# Minibinder design against a MarR family regulator

The target was a MarR family DNA-binding transcriptional regulator from Streptosporangiaceae.

Target sequence: MTDSPEPAAPPTCPSPGGTVTVPAETAIPDTLLYQLVRWAKAHRTKIADELAGLGLYIGQEQLLAQLWSKDGLSQSELVDRLCVEPPTVTKMLQRMERAGLVRRAADPANARISRVYLSDRGRELQAPVERLWADSERRLSAELDPATRSALLDVLTRINTST

Starting binder sequence: MYEQFKAAFQEAYDNVDVKLFDAVEDVFFDYADAQEAKLAALGEEDGDEAEETAEYLRELRRMYNYYAFDFRYFMQ

Modelled complex:
Amino acid sequence: MTDSPEPAAPPTCPSPGGTVTVPAETAIPDTLLYQLVRWAKAHRTKIADELAGLGLYIGQEQLLAQLWSKDGLSQSELVDRLCVEPPTVTKMLQRMERAGLVRRAADPANARISRVYLSDRGRELQAPVERLWADSERRLSAELDPATRSALLDVLTRINTST
Amino acid sequence: MYEQFKAAFQEAYDNVDVKLFDAVEDVFFDYADAQEAKLAALGEEDGDEAEETAEYLRELRRMYNYYAFDFRYFMQ
Repeated sequence: MTDSPEPAAPPTCPSPGGTVTVPAETAIPDTLLYQLVRWAKAHRTKIADELAGLGLYIGQEQLLAQLWSKDGLSQSELVDRLCVEPPTVTKMLQRMERAGLVRRAADPANARISRVYLSDRGRELQAPVERLWADSERRLSAELDPATRSALLDVLTRINTST
Repeated sequence: MYEQFKAAFQEAYDNVDVKLFDAVEDVFFDYADAQEAKLAALGEEDGDEAEETAEYLRELRRMYNYYAFDFRYFMQ
């Protein structure tokens, strides 16, 4: 087996002769980042329109999706799951509570914990938001065979889970 | 107000200016909350005004969602 020095993108710079890297000389249009951005941009206007039609500001549907998966999450659990700065989650929750999408209450066992619960309105949005997401998935993957789609999803999921 | 918010969001978007976006967003949501309160206060006898306010709110949401897509999905 030939020894292939492994590239890495750590905080430390690799040394010549013993380091790990990613290809540095790939043309920008041939990079994954460039193509992913283009793909997402093809969706932007449609997603903006569809969420607005449901009375949602972007990001609120992602917070609701966490609660649809598990109601009664704490604010800190939502911060962790959404990977968003805590003040942003706090502002979003305040707006969503005023809009009647969620309700906040202290944890009965520990009053220092604030828990977030779906309202009836928040529960009713699950079906139409999931339909939106399914339609978006179909549009983005219209030209992908099922095996290619599945492999792409697996890779992206693995990358997002490891960060 | 719509066009003023659009111009300010467009400037933040064009320059990838997160601080400007956050500042415009705060003012925008104060304004949007006032429009929500206006809609909530309208009764059945105000049907035309309620429809106009609801459509205006939809347009405000669509504009915000367009500019916020990159800042909230990919930059925060």

None of these binders was made or assayed; all structures and binding outcomes are computed predictions.

## D33F/R62K

In the starting binder, the first template, Asp33 formed a salt bridge with target Arg98, and Arg62 formed one with target Asp49. The predicted verdict on D33F/R62K was beneficial, and this mutant became the template. Phe33 lay against target Arg95, Arg98 and Ala99, while Lys62 kept the bridge and added target Ala52. The ring may have helped by covering the arginines' aliphatic stems, although neither substitution was tried alone.

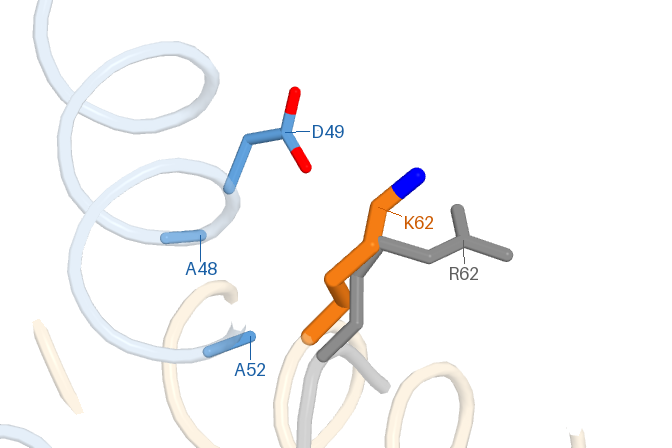
Binder R62K beside target Ala48, Asp49 and Ala52, with the old side chain gray, the new one orange and target residues blue. Dashes in these pictures mark polar contacts in a single prediction; the description keeps to bonds found in a majority of the models.

## K62M/N65Q

Binder Lys62 paired with target Asp49, while Asn65 nestled among target Ala48, Tyr57 and Ile58 and hydrogen-bonded to the backbone of Leu56 and Ile58. K62M/N65Q was predicted to be a severe setback. Both new side chains still touched the target, but the bridge and backbone bonds disappeared, as did binder Tyr13's hold on target Arg44. Glutamine was probably too long to place its amide against that backbone, and the lost charge may have added to the cost.

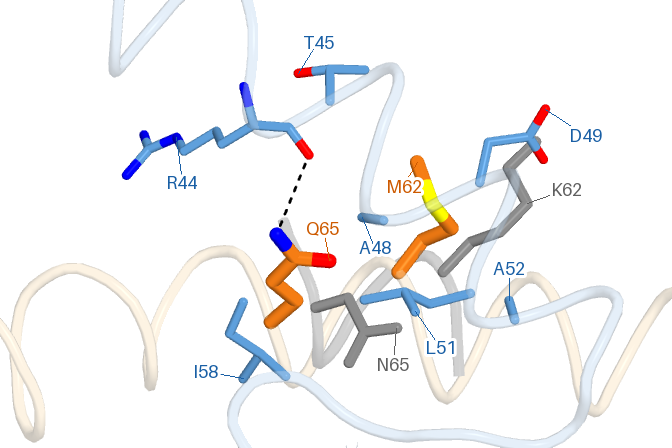
Binder N65Q and K62M with target residues including Ala48, Asp49, Ala52 and Ile58.

## F29L/A68M

Binder Phe29 rested against target Tyr57 and Arg95, and Ala68 only grazed target Ile58. The F29L/A68M mutant was modelled as a weaker binder than the template. Leu29 kept both partners and Met68 remained marginal, but binder Glu25 lost its salt bridge to target Arg95. A flat ring may fit these tyrosine and arginine side chains better than a branched group does.

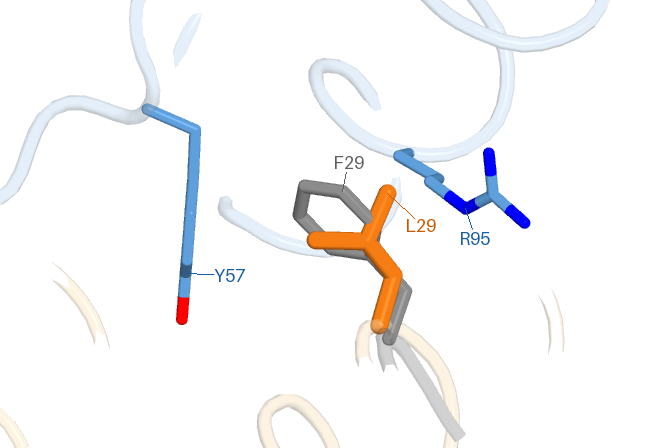
Binder F29L beside target Tyr57 and Arg95.

## F33D/N65S

Binder Phe33 covered target Arg95, Arg98 and Ala99, and Asn65 bonded to the target loop's backbone. Predicted affinity for F33D/N65S was lower than the template's. Asp33 scarcely reached Arg98, and Ser65 kept the bond to target Ile58 but lost the one to Leu56. Serine seemed too short to replace asparagine fully, though the missing ring could also explain the decline.

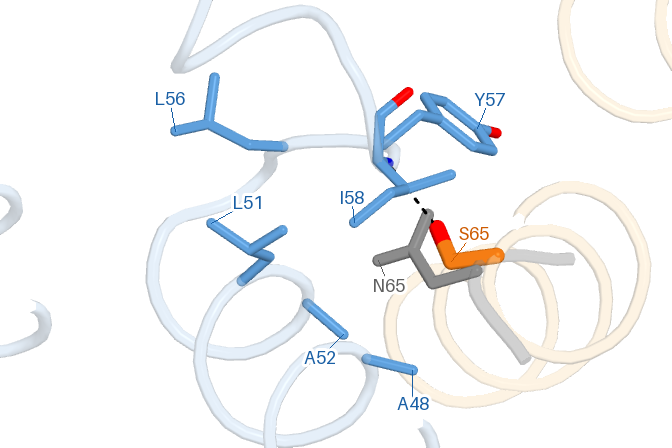
Binder N65S with target residues including Ala48, Leu56, Tyr57 and Ile58.

## R58Y/M75G

Binder Arg58 formed a salt bridge with target Asp49, while Met75, in the binder's tail, had no lasting contact. For R58Y/M75G, computed binding showed a gain over the template, and both substitutions were carried forward. Tyr58 settled over target Ala52 and Gly53, binder Lys62 left Ala52, and Gly75 brushed target Val84. Small residues leave a shallow patch on a helix, which plausibly suited the ring, but a contribution from Gly75 could not be excluded.

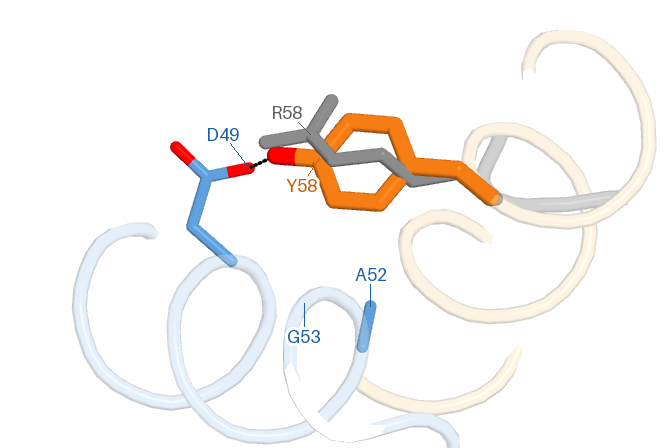
Binder R58Y beside target Asp49, Ala52 and Gly53.

## E25M/R61K

Binder Glu25 paired with target Arg95, and Arg61 stretched along target Ala52, Gly55 and Tyr57. The prediction marked E25M/R61K as a likely setback. Met25 touched Arg95 without balancing its charge, and Lys61 kept the arginine's neighbours. The missing salt bridge was the simplest explanation, although lysine also lacks arginine's broad, flat tip.

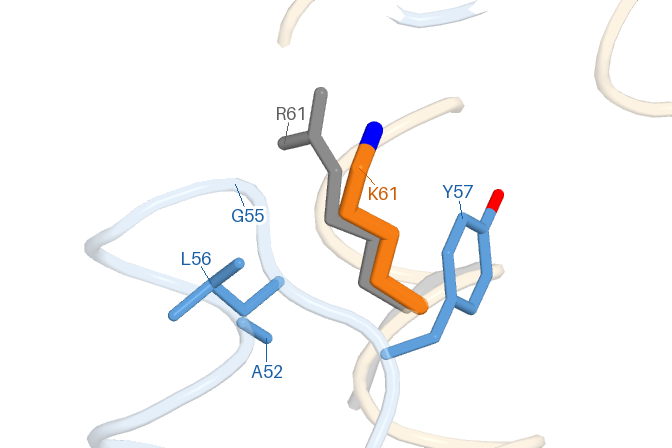
Binder R61K beside target Ala52, Gly55, Leu56 and Tyr57.

## F29K/F74I

Binder Phe29 contacted target Tyr57 and Arg95, whereas Phe74 had no consistent partner in this template. F29K/F74I was expected to bind more weakly than the template. Lys29 put a positive charge near Arg95, which lost its contacts with binder Glu25 and Phe33. Ile74 only skimmed target Ala40 and Lys41. Repulsion probably unsettled the cluster around Arg95, and as with leucine, removal of the ring coincided with loss of the Glu25 bridge.

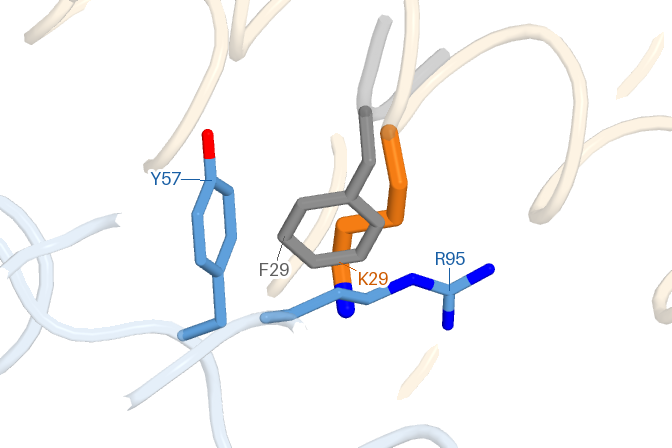
Binder F29K beside target Tyr57 and Arg95.

## E25Q/Y66Q

Binder Glu25 bridged to target Arg95, and Tyr66 lay against target Arg44 and hydrogen-bonded to it. Computed affinity for E25Q/Y66Q fell below the template's. Gln25 kept contact but no charge pairing, and Gln66 hardly reached target Arg44, Thr45 and Ala48. Binder Tyr13 also let go of Arg44. Both arginines were thus less well held, and either could account for the result.

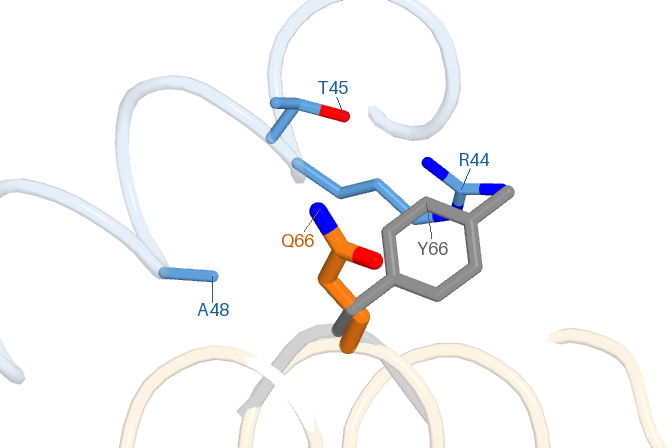
Binder Y66Q beside target Arg44, Thr45 and Ala48.

## E36D/K62R

Binder Glu36 grazed target Tyr57, and Lys62 leaned on target Asp49. In predicted binding, E36D/K62R reached parity with the template, which was retained. Asp36 had no stable contact, while Arg62 formed a salt bridge with Asp49 and touched target Ala52. Unless the substitutions offset each other, either long basic side chain appeared adequate at binder position 62.

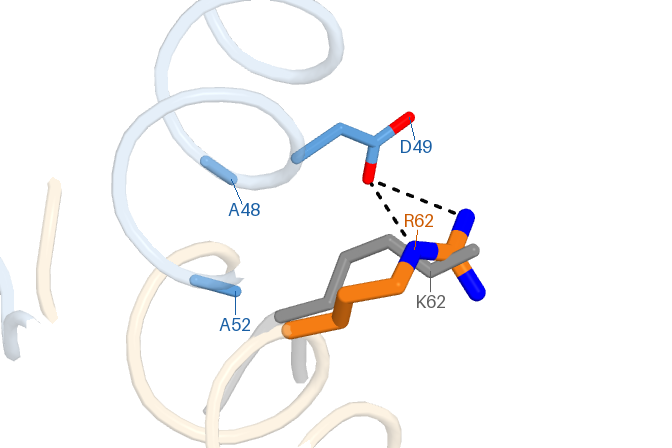
Binder K62R beside target Ala48, Asp49 and Ala52.

## A32I/F33K

Binder Ala32 sat at the edge of target Tyr57, and Phe33 spanned target Arg95, Arg98 and Ala99. The computed verdict on A32I/F33K was detrimental. Ile32 remained peripheral and Lys33 touched only Arg98, which gained a bridge to binder Glu36. Lysine presumably covered this patch less well, and its charge was an unlikely match for the arginines.

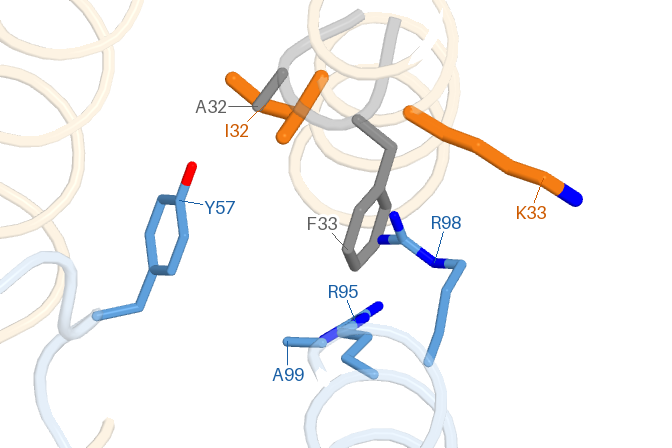
Binder F33K and A32I beside target Tyr57, Arg95, Arg98 and Ala99.

## A12T/Y13E

On the binder's first helix, Ala12 had no regular partner, while Tyr13 touched and hydrogen-bonded to target Arg44. A12T/Y13E was predicted to be an improvement and became the template. Glu13 formed a salt bridge with Arg44, and Thr12 stayed off the interface. Elsewhere, binder Asp70 paired with target Lys41, and binder Phe69 and Arg72 reached target Ala40 and Ile58, respectively. Better charge matching along this basic target helix was the likely cause, though Glu13 was not introduced alone.

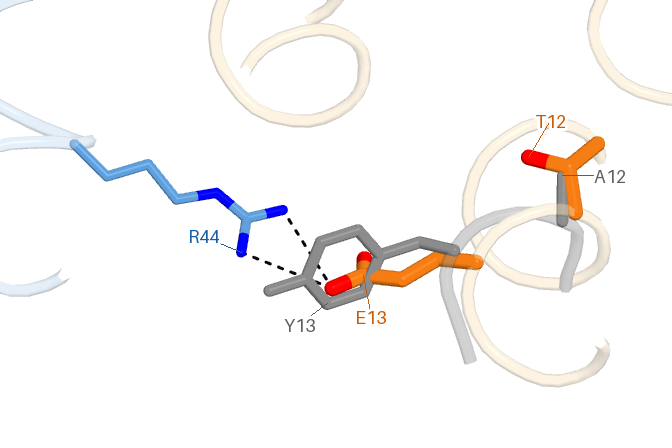
Binder Y13E and A12T with target Arg44.

## F33E/R72V

Binder Phe33 lay across target Arg95, Arg98 and Ala99, while Arg72 contacted target Ile58 and Gly59, close to the like charge of Arg95. Modelled affinity for F33E/R72V was similar to the template's, and neither substitution was kept. Glu33 bridged to Arg98, and Val72 still met Ile58. The new bridge may have stood in for the ring, or relief of repulsion at binder position 72 may have masked a loss.

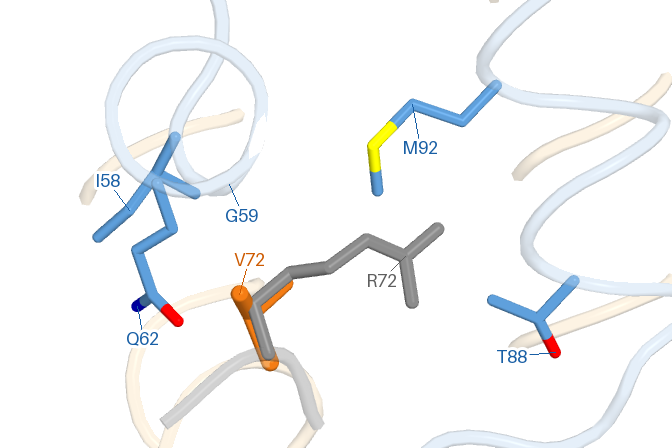
Binder R72V with target Ile58, Gly59, Gln62, Thr88 and Met92.

## A32L/F33N

Binder Ala32 made only glancing contact with target Tyr57, and Phe33 covered target Arg95, Arg98 and Ala99. For A32L/F33N, predicted binding showed a loss relative to the template. Leu32 engaged Tyr57, but binder Phe28 lost it, and Asn33 held only Arg98, with a hydrogen bond. The leucine may merely have displaced an existing contact, while asparagine offered neither a broad nonpolar surface nor a negative charge.

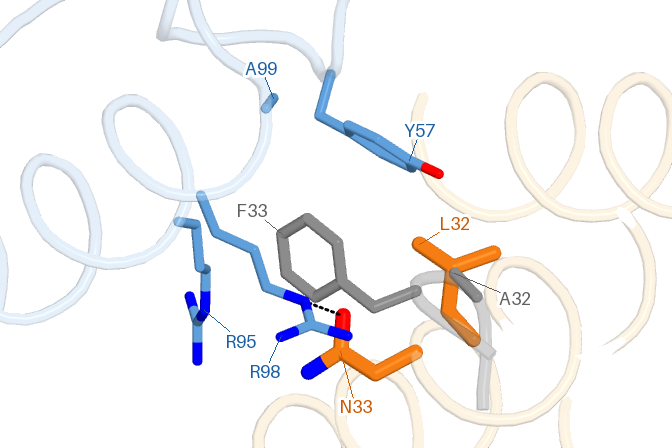
Binder F33N and A32L beside target Tyr57, Arg95, Arg98 and Ala99.

## E13F/Y73H

Binder Glu13 paired with target Arg44, while Tyr73 fitted against target Ile58 and Gln62 and hydrogen-bonded to Glu61. The predicted verdict on E13F/Y73H was strongly detrimental. Phe13 found no steady partner, and His73 retained only Ile58. Histidine probably lacked the reach of the tyrosine hydroxyl, but its effect could not be separated from that of the lost salt bridge.

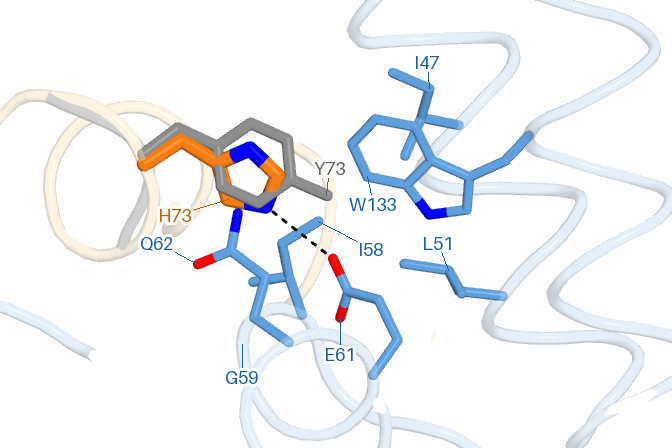
Binder Y73H with target residues including Ile58, Glu61, Gln62 and Trp133.

## D26N/K62G

Binder Asp26 formed salt bridges with target Lys91 and Arg95, and Lys62 rested on target Asp49. D26N/K62G was computed to be a major setback. Asn26 made only a hydrogen bond to Arg95, and Gly62 scarcely met target Ala48 and Ala52. Binder Tyr58 also lost a hydrogen bond to Asp49, and binder Asp70 its bridge to target Lys41. Removing the acid and placing a flexible glycine within a helix were both plausible causes.

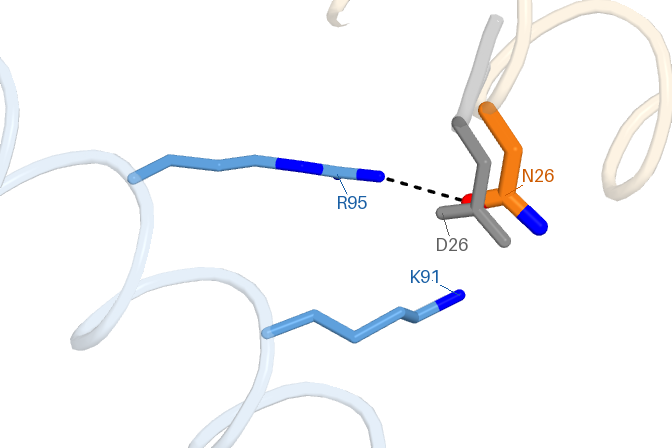
Binder D26N beside target Lys91 and Arg95.

## F33L/R72K

Binder Phe33 contacted target Arg95, Arg98 and Ala99, and Arg72 lay along target Ile58 and Gly59. The F33L/R72K mutant was predicted to bind about as well as the template and was not adopted. Leu33 kept both target arginines, and Lys72 kept Ile58. This suggested that nonpolar coverage at binder position 33 did not require an aromatic ring.

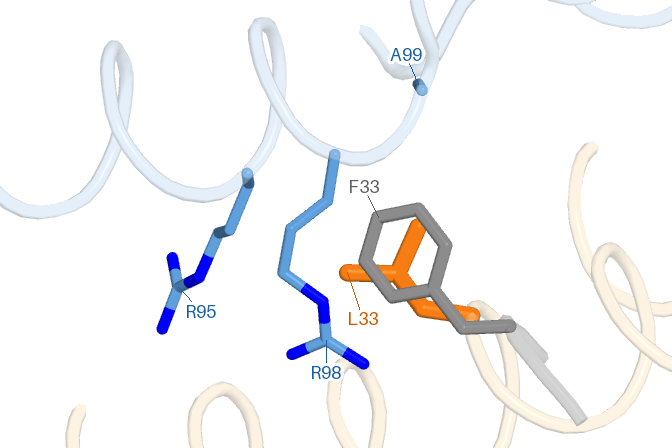
Binder F33L beside target Arg95, Arg98 and Ala99.

## E13Y/Y58E

Binder Glu13 bridged to target Arg44, while Tyr58 covered target Ala52 and Gly53 and hydrogen-bonded to Asp49. Expected affinity for E13Y/Y58E was lower than the template's. The restored Tyr13 made no lasting contact, and Glu58 touched only Ala52. The decline could reflect the lost bridge, the lost ring or the arrival of an acid near Asp49.

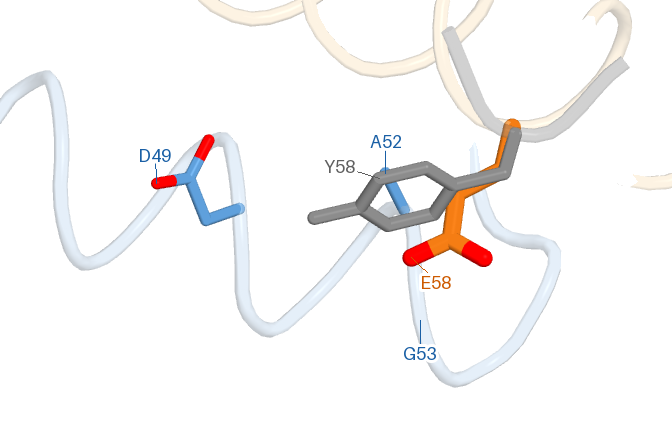
Binder Y58E beside target Asp49, Ala52 and Gly53.

## A12T/Y13E/D33F/R58Y/R62K/M75G

The last template, carrying these substitutions, was the best design overall. It was predicted to bind far better than the starting binder, and its interface was modelled with confidence.

Final binder sequence: MYEQFKAAFQETEDNVDVKLFDAVEDVFFDYAFAQEAKLAALGEEDGDEAEETAEYLYELRKMYNYYAFDFRYFGQ

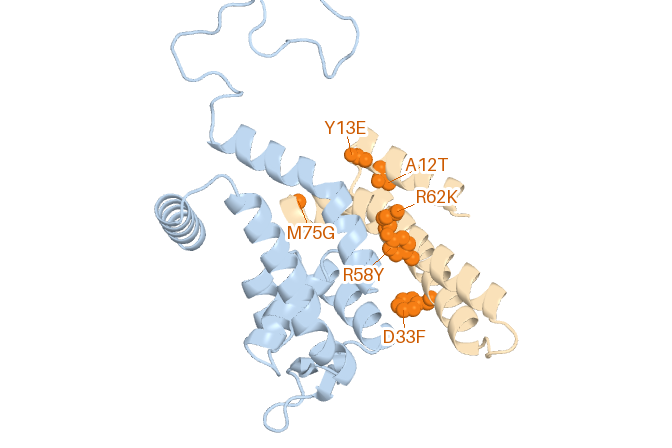
The final complex, with the target pale blue, the binder pale orange and side chains that differ from the start as orange spheres.

## What the target wanted from a binder

Because substitutions came in pairs, preferences at single positions remained inferences. At the centre, the predictions favored binder Asn65, whose amide reached the backbone of target Leu56 and Ile58, and binder Tyr73, which lay against Ile58 and bonded to target Glu61. They also favored aromatic rings at binder position 29 against target Tyr57 and Arg95, at 58 over target Ala52 and Gly53, and at 66 against target Arg44. Binder Phe28, Tyr64 and Phe69 added aromatic contacts but were never varied.

Around that centre, the predictions favored complementary charge: binder Glu13 for target Arg44, and binder Glu25 and Asp26 for the target's Lys91 and Arg95 patch. Lysine or arginine served at binder position 62 opposite target Asp49, and binder Arg61 seemed worth keeping. Binder position 33 accepted phenylalanine, with leucine or glutamate comparable when position 72 also changed.

The predictions disfavored mutants that neutralized those binder acids, put lysine at 29 or 33 near the target's arginines, or used the short polar aspartate or asparagine at 33. The same held for mutants that lengthened or shortened binder Asn65, shortened Tyr73, enlarged Ala32, or replaced the basic residue at 62 with methionine or glycine.